Reading a nanobody interface, step by step

The target is a bacterial protein, the Protein NO VEIN C-terminal domain-containing protein. The site combines a helix rich in charged side chains with a neighbouring strand and the loop that follows it.

Target sequence: MKNNWDEKLTEDEVVKILSEQLEKEGWEIINQCFGQTKGHDIEAEKNGKTLIIEAKGAKANSYSPTKKRDFFDSNQIKSHFGRALVKIMSDLNKNPKNIYGIAHPDDELIKKTIGNIVPQLGKLNINHYWVKKDDKI

Starting nanobody (VHH) sequence: EVQLVESGGGVVQPGGSLRLSCAASGFSISGNSVYWYRQAAGIERELIASIYDGGDIYYVDSVKGRFTISRDNSENTMYLQMNSLRAEDTGLYYCATFDSEGGIGRRVWGQGTLVTVSS

Backbone model:
Amino acid sequence: MKNNWDEKLTEDEVVKILSEQLEKEGWEIINQCFGQTKGHDIEAEKNGKTLIIEAKGAKANSYSPTKKRDFFDSNQIKSHFGRALVKIMSDLNKNPKNIYGIAHPDDELIKKTIGNIVPQLGKLNINHYWVKKDDKI
Amino acid sequence: EVQLVESGGGVVQPGGSLRLSCAASGFSISGNSVYWYRQAAGIERELIASIYDGGDIYYVDSVKGRFTISRDNSENTMYLQMNSLRAEDTGLYYCATFDSEGGIGRRVWGQGTLVTVSS
Repeated sequence: MKNNWDEKLTEDEVVKILSEQLEKEGWEIINQCFGQTKGHDIEAEKNGKTLIIEAKGAKANSYSPTKKRDFFDSNQIKSHFGRALVKIMSDLNKNPKNIYGIAHPDDELIKKTIGNIVPQLGKLNINHYWVKKDDKI
Repeated sequence: EVQLVESGGGVVQPGGSLRLSCAASGFSISGNSVYWYRQAAGIERELIASIYDGGDIYYVDSVKGRFTISRDNSENTMYLQMNSLRAEDTGLYYCATFDSEGGIGRRVWGQGTLVTVSS
């Protein structure tokens, strides 16, 4: 039963929703990257500070050639999270003055899978963002 | 070449109205969020109004109820109707959007149009 498919966020939806919220908070979005495009998913600037965010979804983007109606499982969530951390650590080494973050949907399986690790990101000065689906249509 | 060009700025008395236009060329605004920013002297520019690609509209509190953002995708143009203008609305007004090509949304800015509200 996949009756909650439309409630799950894709990575691209996380990028769009978080970018809109950041703009309302005074960030200027410099670039957004979608799909498999190389680059940072969100690059933003405010008051001379640069914020770099890696976004993850709860399901595949709708344009996938072999679109699957199943959500990401715990192993996929862990794998995607681990790759985001490696990318952030590499970027931090190159540009240590930037602010870095990871964004996930506010999703029950994601919270169960990696939610206990989120406080450790704070100790590493890596922001974390839980992104909720906008209830506006 | 990708370009946004604002027009409609000028000098107006307090309580007056102006309508700003922003025409895009070299790309389509259809399917992209559109924005108006304002920059007063000596401060960084601020977002004042937007239409997001899902259709939701945002206004900063200082302009809500007085300004109206709109778009006409067939004319590749966005607008800002400014009513009940106040001295503190004086500044440079910029339109912005994204040019979304190849999975990258790159910010595009206009050059700005000056609005002066003075008696």

Every structure and outcome here is computed, and none is measured. Numbering runs sequentially along each chain, not by an antibody scheme.

At the start, the binder's CDR3 lies along the strand and loop, from target I29 to T37, while CDR2 faces target K16, E20 and K24 on the helix. Each step changes the running best binder, initially this starting design.

Step 1 makes Y58->V and G103->R. In CDR2, Y58 rests against target K24; in CDR3, G103 shares a backbone hydrogen bond with target F34. In which direction does this pair push predicted binding?

Result: Downward. No reliable pose emerges. Valine may cover the lysine poorly, or arginine may crowd the loop.

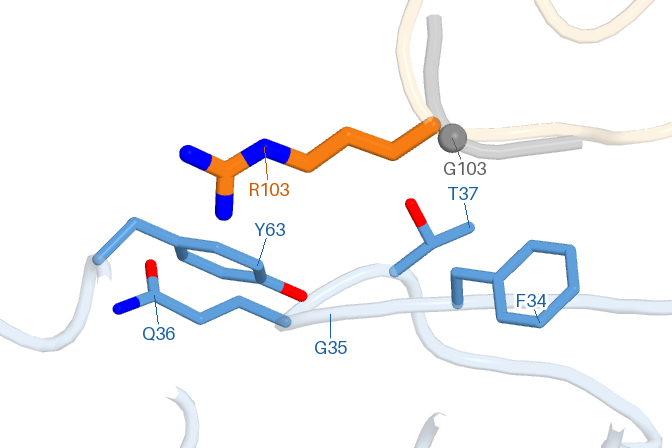
G103->R near target F34, G35, Q36, T37 and Y63, with the old side chain gray, the new one orange and target residues blue. Throughout, dashed lines are the polar contacts of just the one model drawn; a bond that most other predictions lack is treated as absent in the text.

Step 2 makes G54->M and G102->Y. G54 in CDR2 has no steady contact, while the backbone of G102 in CDR3 hydrogen-bonds to target T37. Is this favourable or unfavourable for predicted binding?

Result: Unfavourable. The binder's placement becomes uncertain, perhaps because one of these loops accommodates bulk poorly.

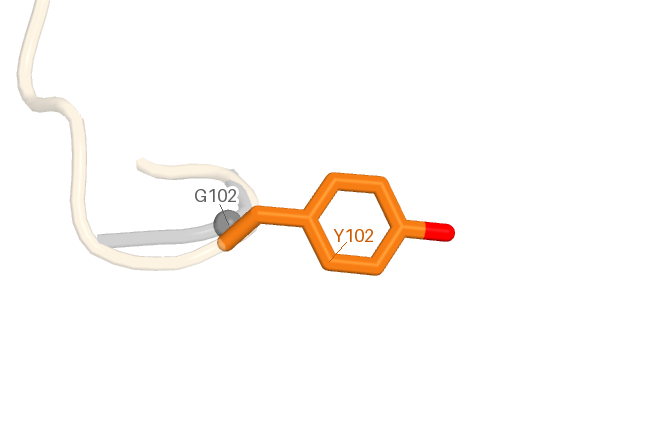
G102->Y, with no target residue close enough to draw.

Step 3 makes G54->F and R106->T. G54 has no regular partner, and R106 in CDR3 only grazes target I30 and N31. Is this variant predicted to hold on as well as before?

Result: No, it holds on less well. There is no dependable pose, and the sparse original contacts do not explain the loss.

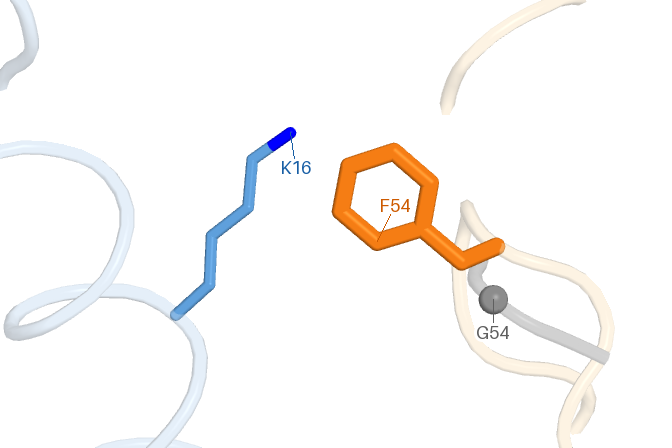
G54->F near target K16.

Step 4 makes Y35->N and R107->K. Y35 in CDR1 lies against target E23 and hydrogen-bonds to it. R107 in CDR3 forms a salt bridge with that glutamate and bonds to the backbone of target I29. Tighter or looser predicted binding?

Result: Much tighter, and this becomes the running best. N35 only brushes target E23. K107 keeps the salt bridge and now meets target I30 through packing and a backbone hydrogen bond. Less crowding around the glutamate may let CDR3 settle against the strand, though neither change is tested alone.

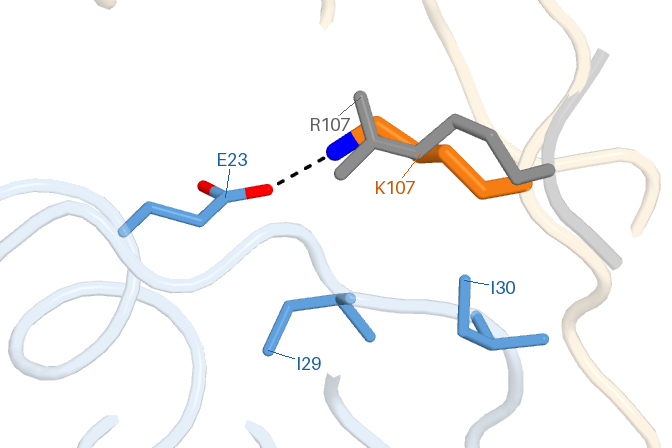
R107->K near target E23, I29 and I30.

Step 5 makes Y52->K and Y58->W in CDR2. Both tyrosines lean on target K24, and Y52 also covers target E20. Which way does predicted binding move?

Result: Sharply downward. No convincing pose remains. Tyrosine rings can lie along the carbon stems of charged side chains; the new lysine may repel target K24, and tryptophan may be too large.

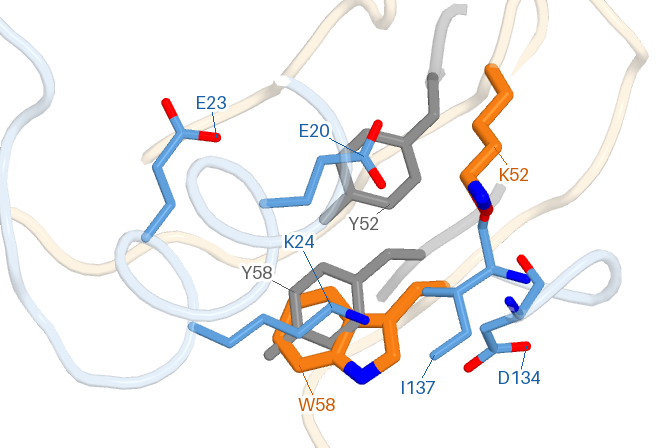
Y52->K and Y58->W near target E20, E23, K24, D134 and I137.

Step 6 makes G103->N and R106->K. G103 pairs with the backbone of target F34, and R106 skims target I30 and N31. Are these changes expected to be favourable or unfavourable?

Result: Unfavourable. N103 keeps the backbone bond and adds packing against target F34, but binder G102 loses its bond to target T37, and binder R45 stops packing against target E28. The local gain may come at the cost of the wider fit.

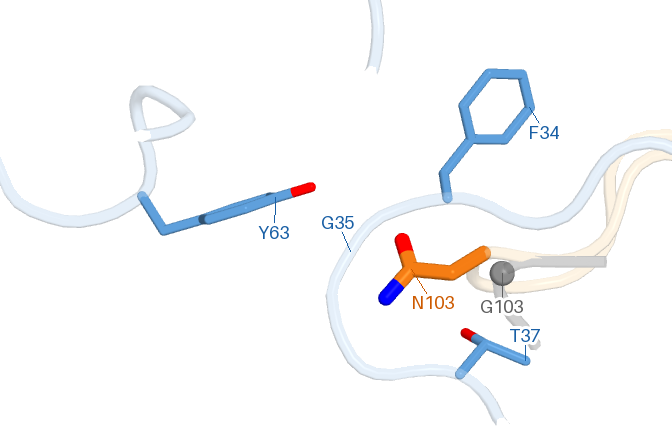
G103->N near target F34, G35, T37 and Y63.

Step 7 makes D99->Y and G105->N in CDR3. D99 has no lasting target contact, while G105 shares a backbone hydrogen bond with target Q32. Does the modelled variant hold on as well as before?

Result: Yes, and far better, making it the running best. N105 keeps the backbone bond, adds another hydrogen bond to target Q32, and nestles against target Q32 and F34, although binder K107 stops packing against target I30. The new amide plausibly helps, but Y99, still without a steady contact, could contribute through loop shape or charge.

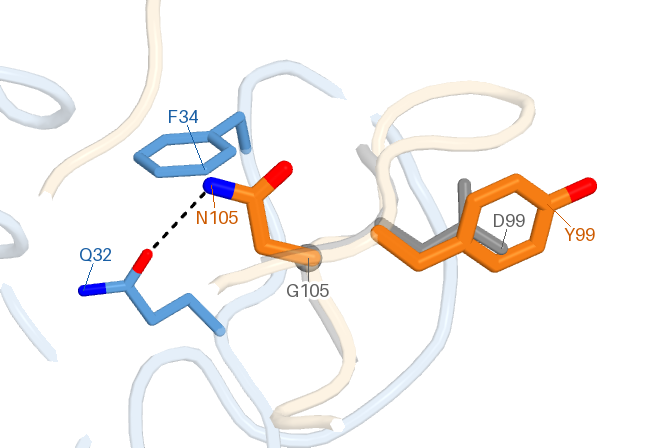
G105->N and D99->Y, with target Q32 and F34.

Step 8 makes G103->I and R106->Y. The glycine bonds to the backbone of target F34, and the arginine lightly touches target I30 and N31. Should we expect tighter or looser binding?

Result: Much looser, in the prediction. The binder finds no clear position. Branched isoleucine may resist a backbone shape that glycine allows, or the tyrosine may disturb the loop.

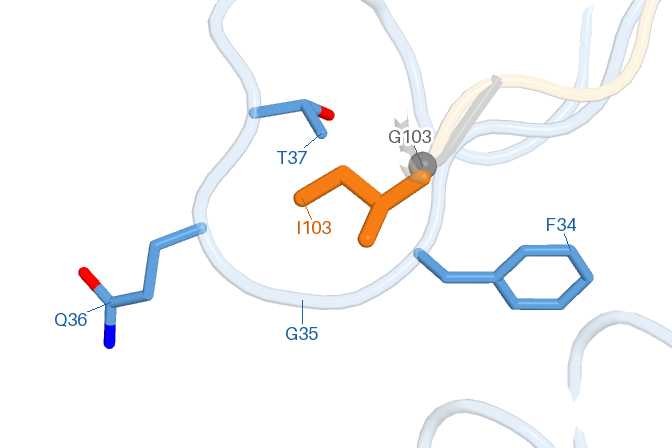
G103->I near target F34, G35, Q36 and T37.

Step 9 makes Y58->F and F98->L. Y58 lies against target K24, and F98 in CDR3 covers target I29 and Q32. In which direction do these changes push computed binding?

Result: Far downward. F58 still meets target K24, but L98 loses target I29 and scarcely reaches target Q32. Binder R45 also loses its packing against target E28. Leucine probably underfills the ring's space, though the missing hydroxyl at 58 may matter too.

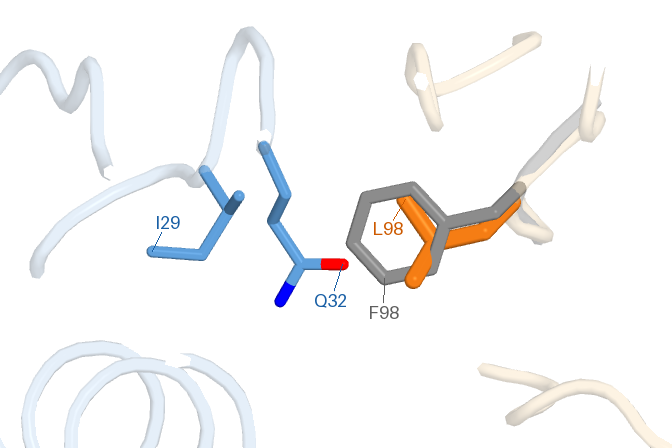
F98->L near target I29 and Q32.

Step 10 makes G31->D in CDR1 and I57->L in CDR2. Neither original residue touches the target consistently. Favourable or unfavourable for predicted binding?

Result: Neither; it looks neutral, and the running best stays. The replacements also lack steady contacts, which probably explains the tolerance.

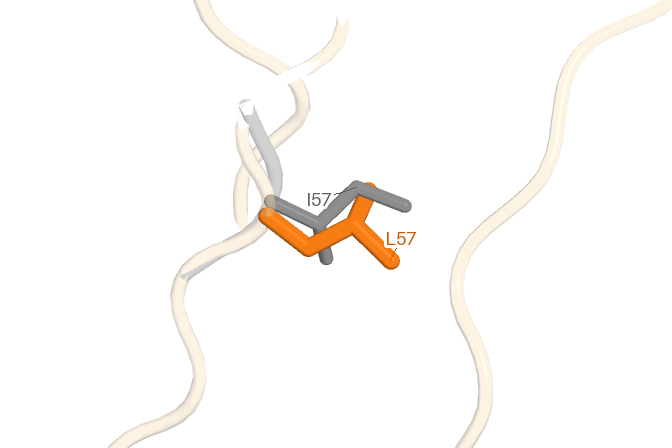
I57->L, with no target residue close enough to draw.

Step 11 makes S28->T and N35->Y in CDR1. S28 has no steady partner, and N35 just reaches target E23. Is this variant expected to hold on as well as before?

Result: No, its predicted hold is weaker. T28 makes no steady contact, while Y35 regains its hydrogen bond and packing with target E23. Together with step 4, this suggests that tyrosine here costs more than its contacts repay.

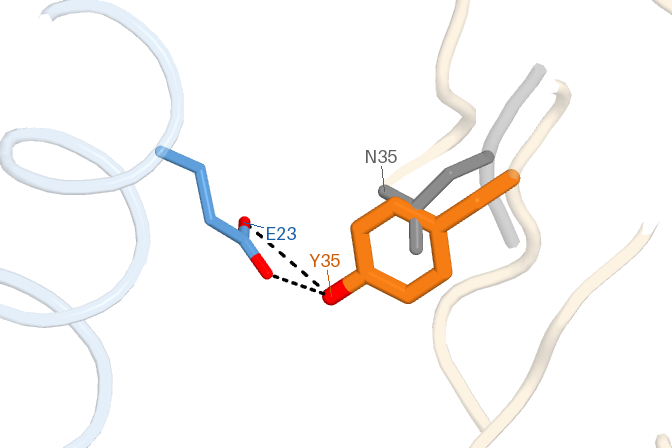
N35->Y near target E23.

Step 12 makes D53->K and D56->W in CDR2. D53 forms a salt bridge with target K16, while D56 sits near the similarly charged target D134. Tighter or looser modelled binding?

Result: Much looser. The pose is unresolved. Placing lysine opposite target K16 likely turns attraction into repulsion, and tryptophan's bulk may offset any relief from removing a negative charge.

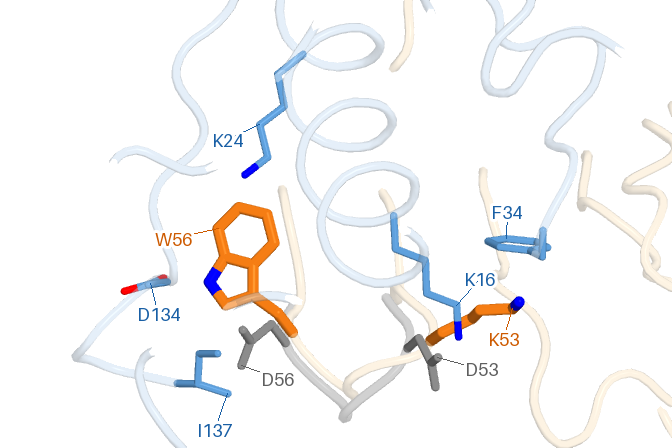
D53->K and D56->W laid onto the earlier design's pose, with target K16, K24, F34, D134 and I137.

Step 13 makes F98->Y and N105->T. F98 sits against target I29 and Q32; N105 hydrogen-bonds to that glutamine and contacts target F34. Where does this push predicted binding?

Result: Steeply downward. No trustworthy pose appears. The added hydroxyl may not fit at 98, or threonine may fail to reproduce the amide's bonding.

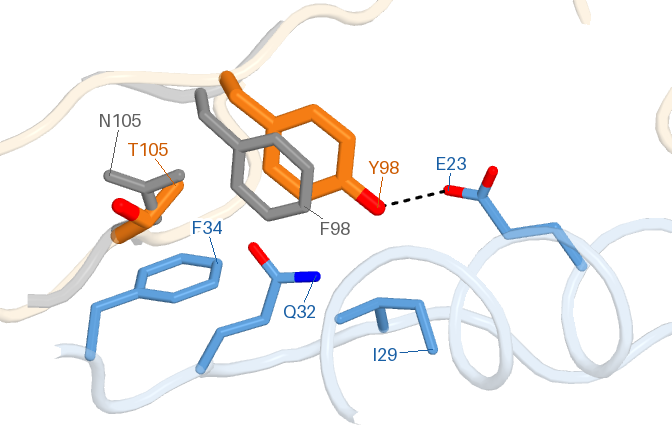
F98->Y and N105->T near target E23, I29, Q32 and F34.

Step 14 makes G102->N and K107->R. The G102 backbone bonds to target T37, while K107 pairs with the charge of target E23 and the backbone of target I30. Is the predicted effect favourable or unfavourable?

Result: Neither, so the running best stands. Those contacts all survive, and R107 adds a bond to the backbone of target I29 and packing against target I30. Either positive side chain seems to serve, which points tentatively to position 35 for the gain in step 4.

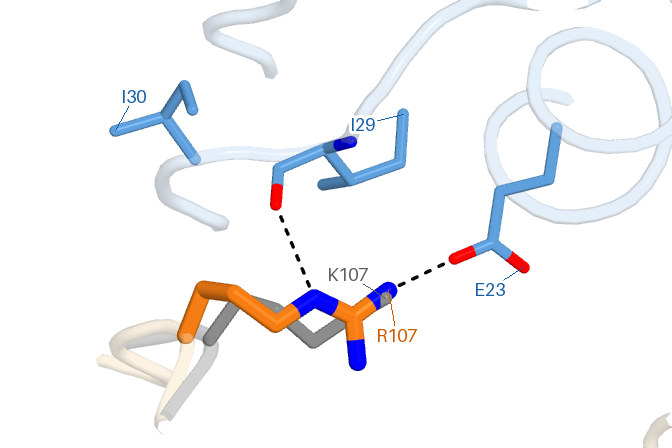
K107->R near target E23, I29 and I30.

Step 15 makes Y52->R and K107->Y. Y52 spans target E20 and K24; K107 forms the salt bridge to target E23 and the backbone bond to target I30. Is the predicted hold as good as before?

Result: No, it is far weaker. The binder cannot be placed with confidence. Tyrosine cannot supply the salt bridge, and arginine may sit poorly beside target K24.

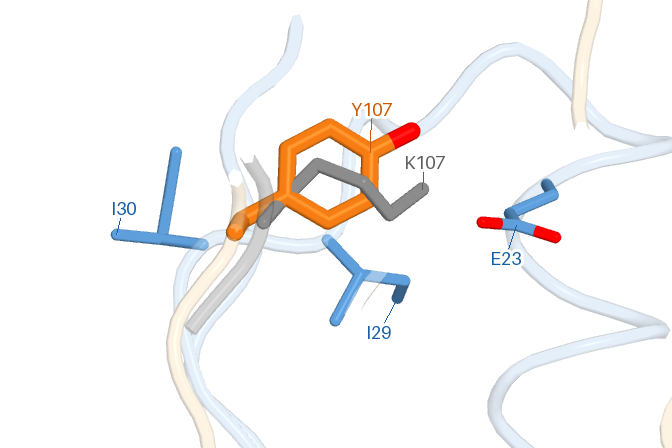
K107->Y laid onto the earlier design's pose, with target E23, I29 and I30.

The best design overall comes from step 7 and carries Y35->N, D99->Y, G105->N and R107->K. It is predicted to bind far better than the start, with a confidently modelled interface.

Final sequence: EVQLVESGGGVVQPGGSLRLSCAASGFSISGNSVNWYRQAAGIERELIASIYDGGDIYYVDSVKGRFTISRDNSENTMYLQMNSLRAEDTGLYYCATFYSEGGINRKVWGQGTLVTVSS

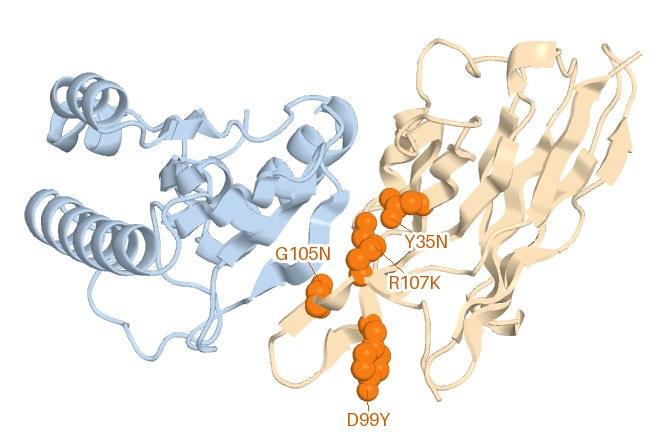
The final complex, with the target pale blue, the binder pale orange and side chains that differ from the start as orange spheres.

What does this target want from a binder? The predictions favour a CDR3 whose backbone hydrogen-bonds to target I30, Q32, F34 and T37. Within that loop, they favour phenylalanine at 98 for packing, glycine at 103, asparagine at 105 beside target Q32, and lysine or arginine at 107 facing target E23.

Against the helix, they favour binder tyrosines at 52 and 58, an acidic residue at 53 opposite target K16, and asparagine over tyrosine at 35. Binder I104 and framework residues R45, L47 and W109 also make contacts, but remain untested.

Because every change comes paired, these individual preferences are inferences. The predictions argue against positive charge at binder 52 or 53, bulky residues at 54, replacing F98, G103 or R106, and removing the charge at 107. An added contact appears worthwhile only when the rest of the interface still fits.